# Side-chain replacements in a minibinder against a bacterial ferredoxin

The target was a bacterial ferredoxin.

Target sequence: MAHHTSRHGMDDQMADAIAVVNECHDTCLTTISYCLEHGGEHAKAEHIRLMLDCVDICRTAAAFMLRDSALEGRVCAVCAEVCDACAADCERFTGDERMQACAEVCRRCAESCRQMAASAA

Starting binder sequence: DDERIFRRVVRLFERYRERAGRSGDRERARRELVREVMRVLRALYERARRNPGRADAINKLIRLIFLYLLERDQLVNRDAYRRYYEYRRRQ

Predicted structure:
């Protein structure tokens, strides 16, 4: 049985996951702006595309969890994969504290999404 | 009554959209809406505490409110959810 500590809101695991996908969504959005202003390697299309993928899947995961969708676990599994890829891509910018901070949020998001995916299975 | 509470949130959001469209201070309008929405969410949370038999229905209403906000304004949803999440953690 999945762990459930609900009291007067949604399940604590789900509430945590929504909080972190919201944070990841926001962080990736603001980091995209930073990257475009910085230019050069930060603004390469492949990098920006991956960050936009992360933005979109995090919003989608939040919506599926809020709907209590039967497919939320599968969506969270995809979200975890995208967030891990985004983190790895951001980590390439060694010495850039802003990019490293974004990667850390993406890693936390991927872990939380993996937990949601595992609970749904 | 759940319909009435949800309609209140919709009216609060519509007023915010009108203010933001006329005002040069969209951030202030958003902060005011988030405060108003948070008062509704807080009241729902407290009602669920007082009425455990209604907790599931109230949880569904809370999720519906956030789903509505997410569909209409991501920034409002993010700010409201953050405040709600922090509030429930401290309880």
């Amino acid at each position: 049985m999945a762990h459930h500590t609900s009291r007067h809101g949604m399940d604590d695991q789900m509430a945590d996951a929504i909080a972190v996908v919201n944070e990841c969504h926001d962080t990736c959005l603001t980091t995209i702006s930073y990257c475009l202003e910085h230019g050069g390697e930060h603004a390469k299309a492949e990098h920006i595309r991956l960050m936009l993928d992360c933005v979109d899947i995090c919003r989608t995961a939040a919506a599926f969890m809020l709907r209590d969708s039967a497919l939320e676990g599968r969506v969270c599994a995809v979200c975890a994969e995208v967030c891990d890829a985004c983190a790895a891509d951001c980590e390439r910018f060694t010495g850039d504290e802003r990019m490293q901070a974004c990667a850390e949020v993406c890693r936390r998001c991927a872990e939380s999404c993996r937990q949601m995916a595992a609970s749904a299975a | 009554d759940d319909e009435r509470i949800f309609r209140r949130v919709v009216r609060l959001f519509e007023r915010y959209r009108e203010r933001a469209g006329r005002s040069g201070d969209r951030e202030r309008a958003r902060r005011e809406l988030v405060r108003e929405v948070m008062r509704v969410l807080r009241a729902l949370y407290e009602r669920a505490r007082r009425n455990p038999g209604r907790a599931d229905a109230i949880n569904k209403l809370i999720r519906l409110i956030f789903l509505y906000l997410l569909e209409r304004d991501q920034l409002v949803n993010r700010d409201a959810y953050r405040r709600y999440y922090e509030y429930r953690r401290r309880q």

Nothing was assayed; all structures and effects on binding were predicted by a model.

## Trial 1. Y45H and R78M

When the binder underwent Y45H and R78M, its complex was predicted to form far less readily than that of the starting design, the first baseline. Y45, in helix 2, had made no lasting target contact, whereas R78, in helix 4, had formed a salt bridge with target D26. The variant could not be placed reliably. Methionine cannot pair with a carboxylate, which may explain the loss, but the two replacements were not separated.

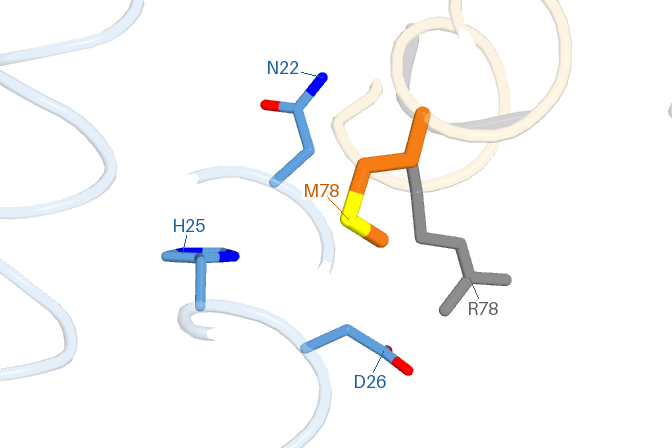
R78M near target N22, H25 and D26, with the old side chain gray, the new one orange and target residues blue. Here and below, any dashes link polar atoms that lie close in one sampled model; the discussion ignores those that don't recur across predictions.

## Trial 2. R88Y

For the R88Y variant, predicted affinity fell sharply relative to the baseline. In helix 4, R88 had formed a salt bridge with target D12, hydrogen-bonded to the backbone of target M10 and rested against target A15. No dependable binding geometry emerged with tyrosine, suggesting that this baseline relied on the arginine's contacts.

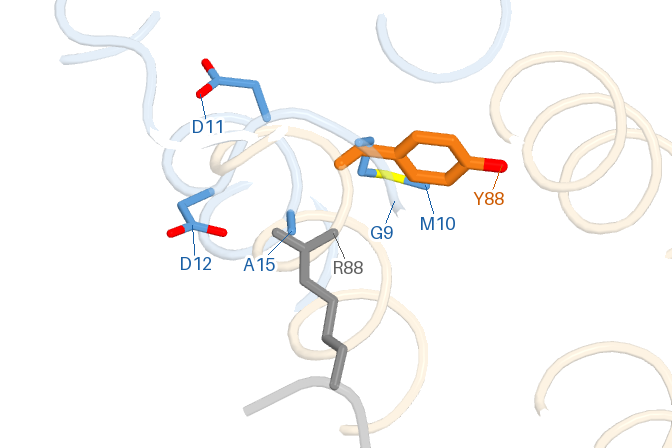
R88Y, superimposed on the baseline pose, near target M10, D12 and A15.

## Trial 3. Y45V, N59R and Q74F

The variant carrying Y45V, N59R and Q74F lost affinity in the model. Y45 lay outside the interface, N59 in helix 3 had touched target G9, and Q74 in helix 4 had hydrogen-bonded to target H25. Phenylalanine cannot make that bond, but the variant's placement was uncertain and no single replacement could be blamed.

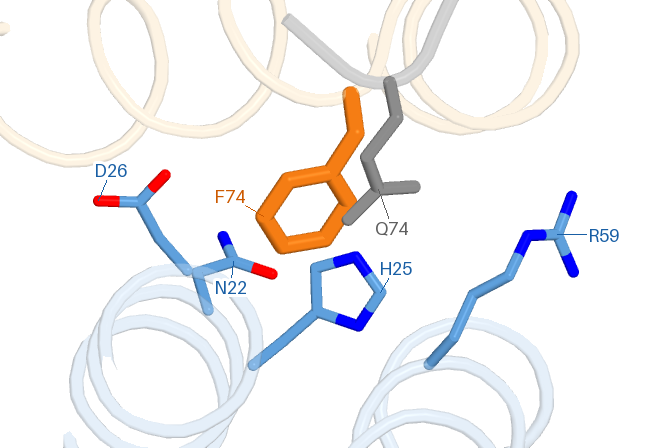
Q74F near target N22, H25, D26 and R59.

## Trial 4. L67F

In silico, L67F greatly raised affinity, and the variant became the baseline. Like the leucine, the new ring in helix 3 lay against target A63, L66 and R67. Elsewhere, binder R63 gained contact with target M14 and binder R78 with target N22 and H25, while binder L70 lost target A62. The larger, flatter side chain probably covered this largely nonpolar patch more fully.

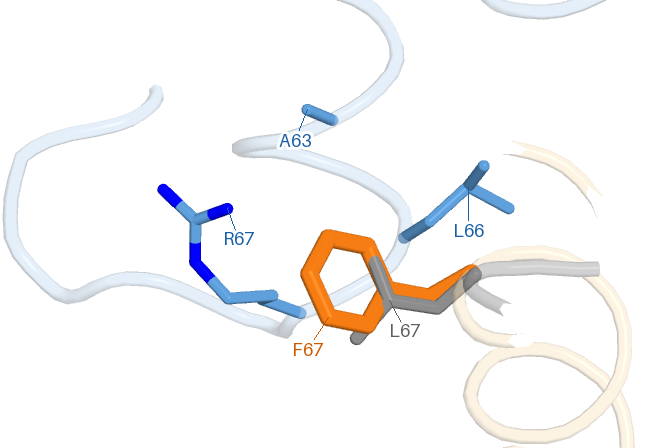
L67F beside target A63, L66 and R67.

## Trial 5. Q74R and R88V

When Q74R and R88V were put into the binder, computed affinity dropped steeply. Q74 had only grazed target H25 and R59, whereas R88 had paired with target D12. The model found no convincing arrangement for the variant. Valine's lack of charge and reach could have contributed, as could repulsion between the new R74 and target R59.

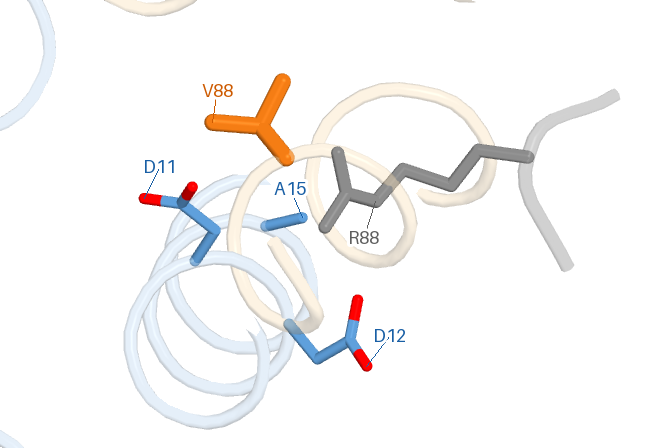
R88V, superimposed on the baseline pose, near target D11, D12 and A15.

## Trial 6. R88F

The predicted effect of R88F on binding was strongly unfavorable. Phenylalanine offered no charge to sustain the salt bridge with target D12, and the complex was left poorly defined. As in trial 2, an aromatic ring alone seemed unable to stand in for the arginine.

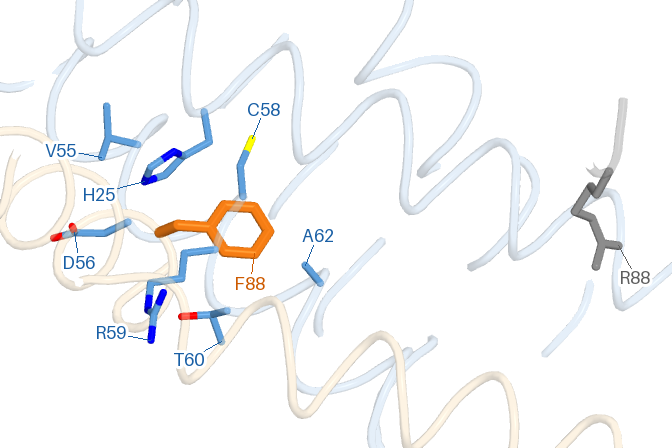
R88F, superimposed on the baseline pose, with target residues including H25, V55, R59 and A62.

## Trial 7. Y81M

With Y81M, the complex was expected to form much less readily. Y81, in helix 4, had lain across target I18 and A19 while hydrogen-bonding to the backbone of target A15. Methionine kept some hydrophobic character but gave no reliable pose, suggesting that the rigid ring, its hydroxyl or both mattered.

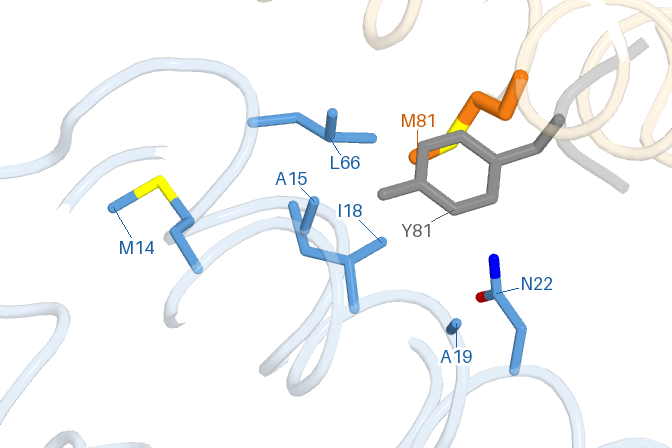
Y81M near target A15, I18 and A19.

## Trial 8. N77Y and R88Y

For the variant with N77Y and R88Y, modelled affinity rose, and both replacements entered the baseline. N77, in helix 4, had lacked a stable partner; the longer tyrosine reached target N22 and L66 and hydrogen-bonded to the former. Y88 exchanged the salt bridge for hydrogen bonds to target D12 and the target backbone at M10 and D12, and lay against target M10 and A15. Since R88Y alone had been harmful in the starting design, the added contacts of Y77 may have made it tolerable, although N77Y was not tested alone.

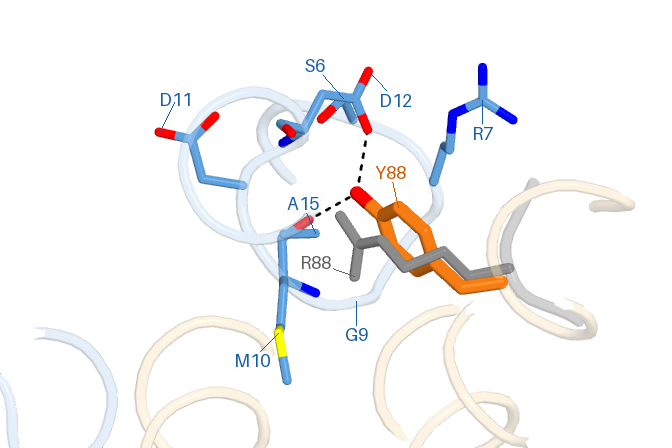
R88Y near target M10, D11, D12 and A15.

## Trial 9. L75A

The L75A variant roughly kept its predicted affinity and was not adopted. Neither leucine nor alanine at this helix 4 position made sustained contact with the target, so the extra bulk appeared dispensable for binding.

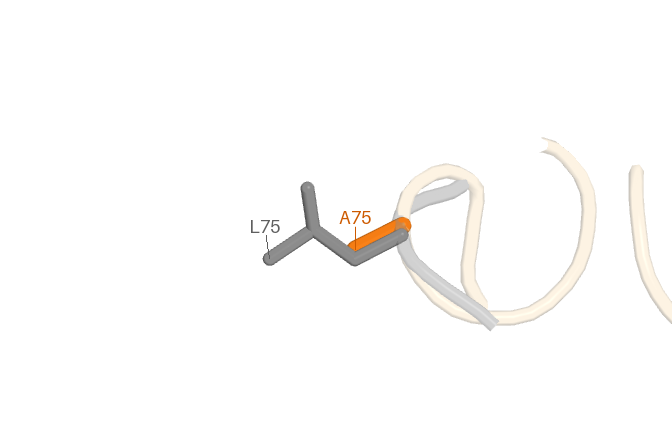
L75A, with no target residue near enough to be drawn.

## Trial 10. F67G and L70F

In silico, F67G and L70F together lowered affinity severely. F67 had covered target A63 and R67, whereas glycine merely brushed target L66. F70, one turn along helix 3, kept the leucine's contacts with target R59 and A63 and added target L66, but binder E71 lost its salt bridge to target R59. Glycine removes packing surface and tends to destabilize helices, making it the likelier, though unproven, cause.

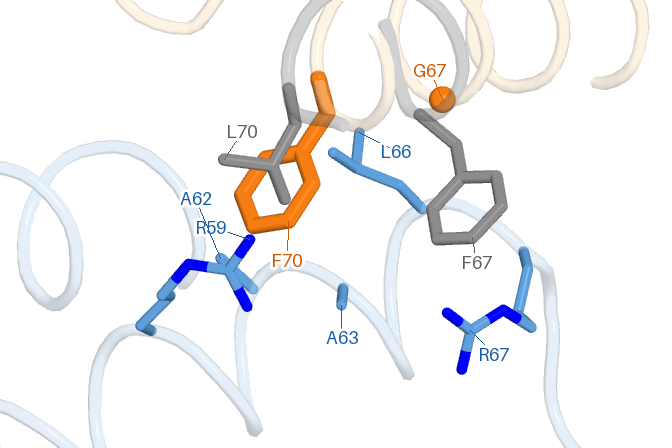
L70F and F67G beside target R59, A63, L66 and R67.

## Trial 11. R49A, R78A and R89W

When R49A, R78A and R89W were introduced, predicted affinity fell. Position 49, in helix 2, stayed out of the interface. Alanine at 78 gave up packing against target N22 and the salt bridge to target D26. Near the end of helix 4, R89 had skimmed target D16; W89 instead lay against target D12, while binder Y88 lost target A15. Removal of R78 was a plausible cause, as in trial 1, but was again not isolated.

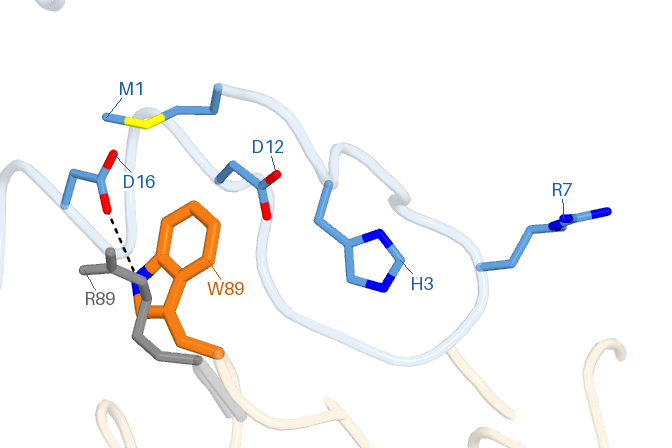
R89W near target R7, D12 and D16.

## Trial 12. D2F and F67L

The computed effect of D2F with F67L was essentially neutral, and the baseline was retained. Position 2, in helix 1, had no regular target partner in either form. L67 kept the ring's contacts with target A63 and R67 and added target L66, while binder R63 lost target M14 and binder E71 its salt bridge. These contacts did not explain why undoing the favorable replacement of trial 4 cost so little.

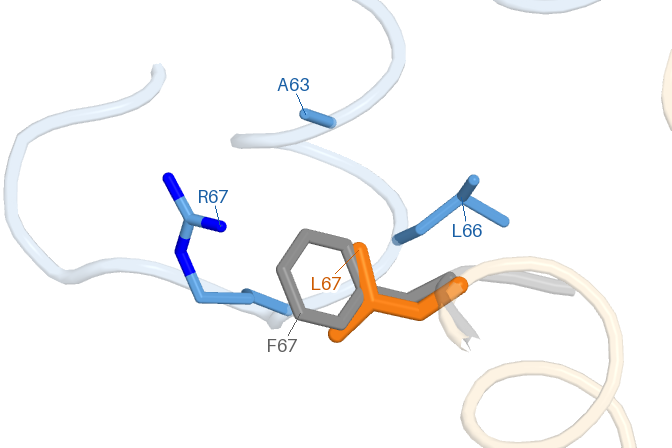
F67L beside target A63, L66 and R67.

## Trial 13. K60Y

After K60Y, the complex was predicted to form far less readily. The lysine, in helix 3, had only marginal contact with target D68, and the tyrosine was similarly peripheral to target R67 and D68. Binder R63 gained contacts with target M65 and D68, while binder R78 lost target N22. Removing a positive charge near an aspartate may have mattered, but the contacts hardly accounted for so large a loss.

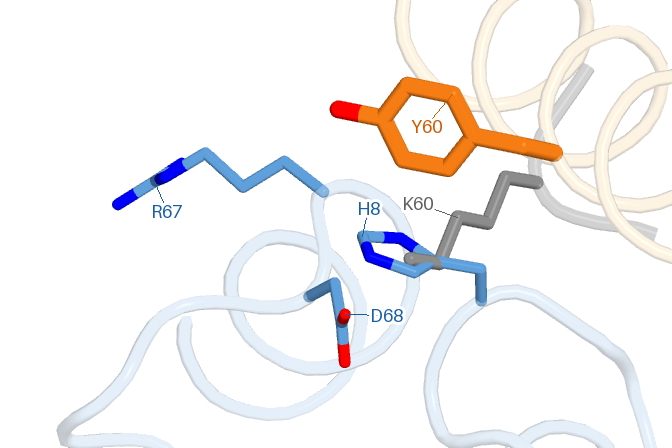
K60Y near target H8, R67 and D68.

## Trial 14. N59Y, L70F and Y88L

For the variant with N59Y, L70F and Y88L, predicted affinity rose, and all three were carried forward. The binder shifted on the target. Y59 lay against target D11, replacing the asparagine's hydrogen bond to the backbone of target G9, and F70 extended the leucine's contacts to target L66. L88 lost the tyrosine's hydrogen bonds and scarcely reached target R7 and A15.

Binder R63 gained a salt bridge to target D11 and binder R78 a hydrogen bond to the backbone of target N22, while binder E71 lost its salt bridge. Broader aromatic packing along helix 3 may have outweighed the losses, but no one replacement could be credited.

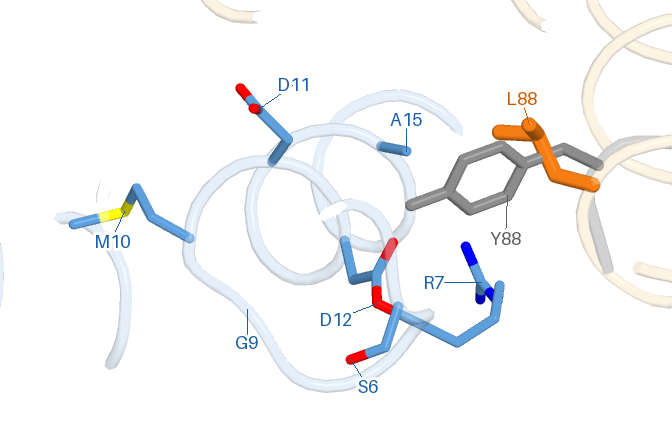
Y88L near target R7, M10, D12 and A15.

## Trial 15. F67L

The F67L variant lost much of its modelled affinity. Leucine still touched target L66 and R67 but no longer reached target A63. Binder Y59 and R63 also left target D11 for target G9 and M10, respectively. The contrast with trial 12 suggested that the ring's value depended on its surroundings, and that here it helped seat helix 3.

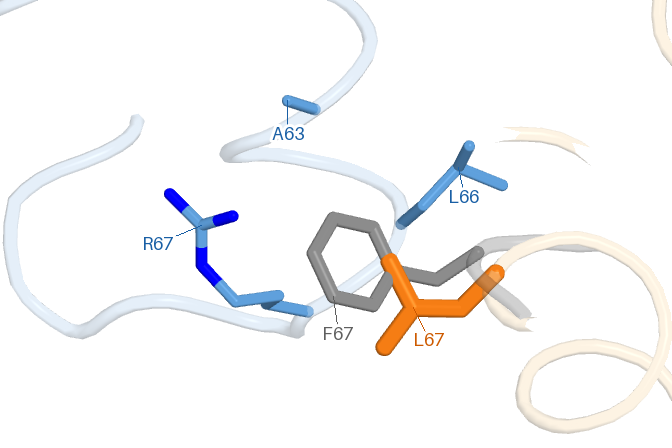
F67L with target A63, L66 and R67.

## Trial 16. Y81R

In silico, Y81R lowered affinity drastically. The tyrosine had still joined the backbone of target A15 and covered target I18 and A19, and without it the binder had no well-defined placement. A flexible, charged side chain probably suited this nonpolar patch poorly, though the result with methionine implied that charge was not the whole explanation.

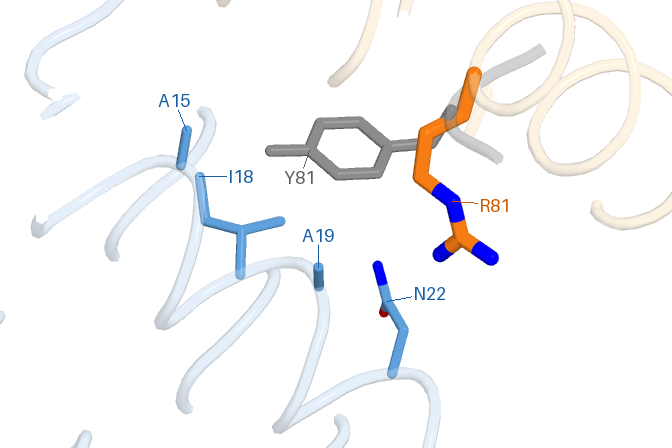
Y81R near target A15, I18, A19 and N22.

## Trial 17. F67I and Y85E

When F67I and Y85E were put into the binder, expected affinity fell steeply. Y85, in helix 4, had covered target A15, D16 and A19 and hydrogen-bonded to the aspartate. Glutamate may have been repelled there, and isoleucine may have filled the patch around target A63 less well than phenylalanine. No trustworthy structure emerged, and the two effects could not be separated.

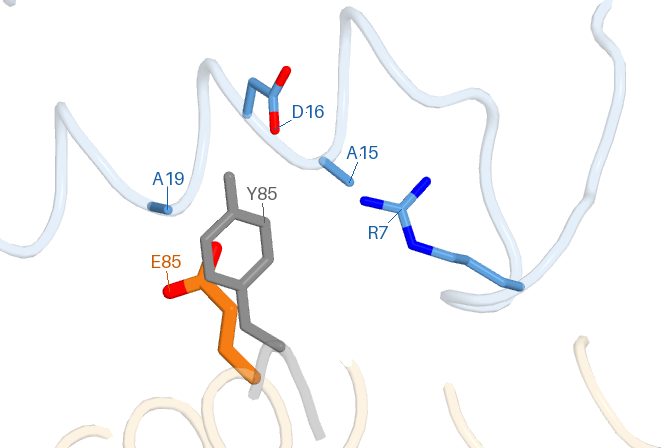
Y85E near target R7, A15, D16 and A19.

## Trial 18. K60R, F66W and F67M

The predicted effect of K60R, F66W and F67M, all in helix 3, was strongly unfavorable. R60 lost the lysine's faint contact with target D68, and W66 lay against target L66 as the phenylalanine had. M67 lost target A63, while binder Y59 and R63 lost packing against target D11 and M14, respectively. The resemblance to trial 15 pointed to position 67 without excluding the others.

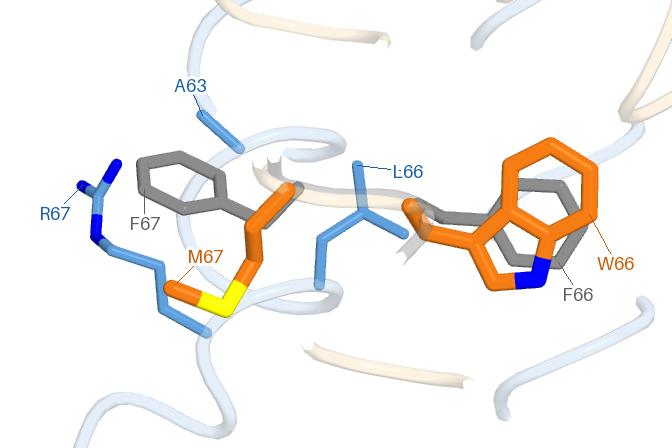
F67M and F66W beside target A63, L66 and R67.

## The final design and what the target favors

The best design was that of trial 14, predicted to bind far better than the start. It carried N59Y, L67F, L70F, N77Y and R88L.

Final binder sequence: DDERIFRRVVRLFERYRERAGRSGDRERARRELVREVMRVLRALYERARRNPGRADAIYKLIRLIFFYLFERDQLVYRDAYRRYYEYLRRQ

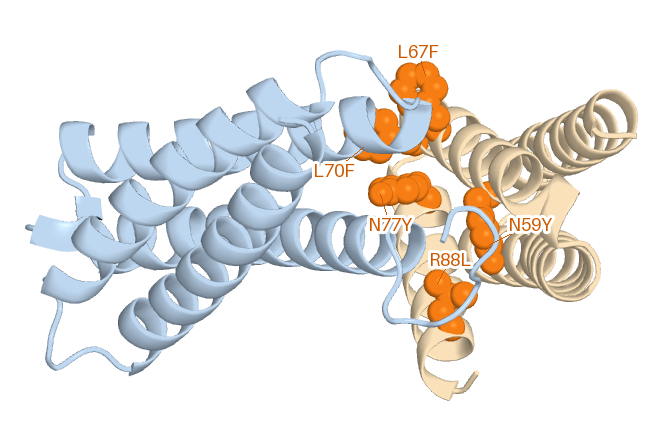
The final complex, with the target pale blue, the binder pale orange and side chains that differ from the start as orange spheres.

The predictions favored an aromatic face on binder helix 3, with F66, F67 and F70 gathered around target L66 and the last two also covering target A63. F67 had the most direct support, although leucine was tolerated in one background. Nearby, binder Y59 rested on target D11, and binder R63 paired with target D11 and D68.

On helix 4, they favored tyrosines that both pack and hydrogen-bond: Y77 at target N22, Y81 at target A15, I18 and A19, and Y85 at target D16. They also favored keeping R78 opposite target D26. Position 88 depended on context, since its arginine was given up without a predicted penalty only in designs carrying Y77.

The predictions argued against methionine or arginine at binder position 81 and tyrosine at 60 and, less directly, against glycine at 67, an acidic side chain at 85 and loss of the positive charge at 78.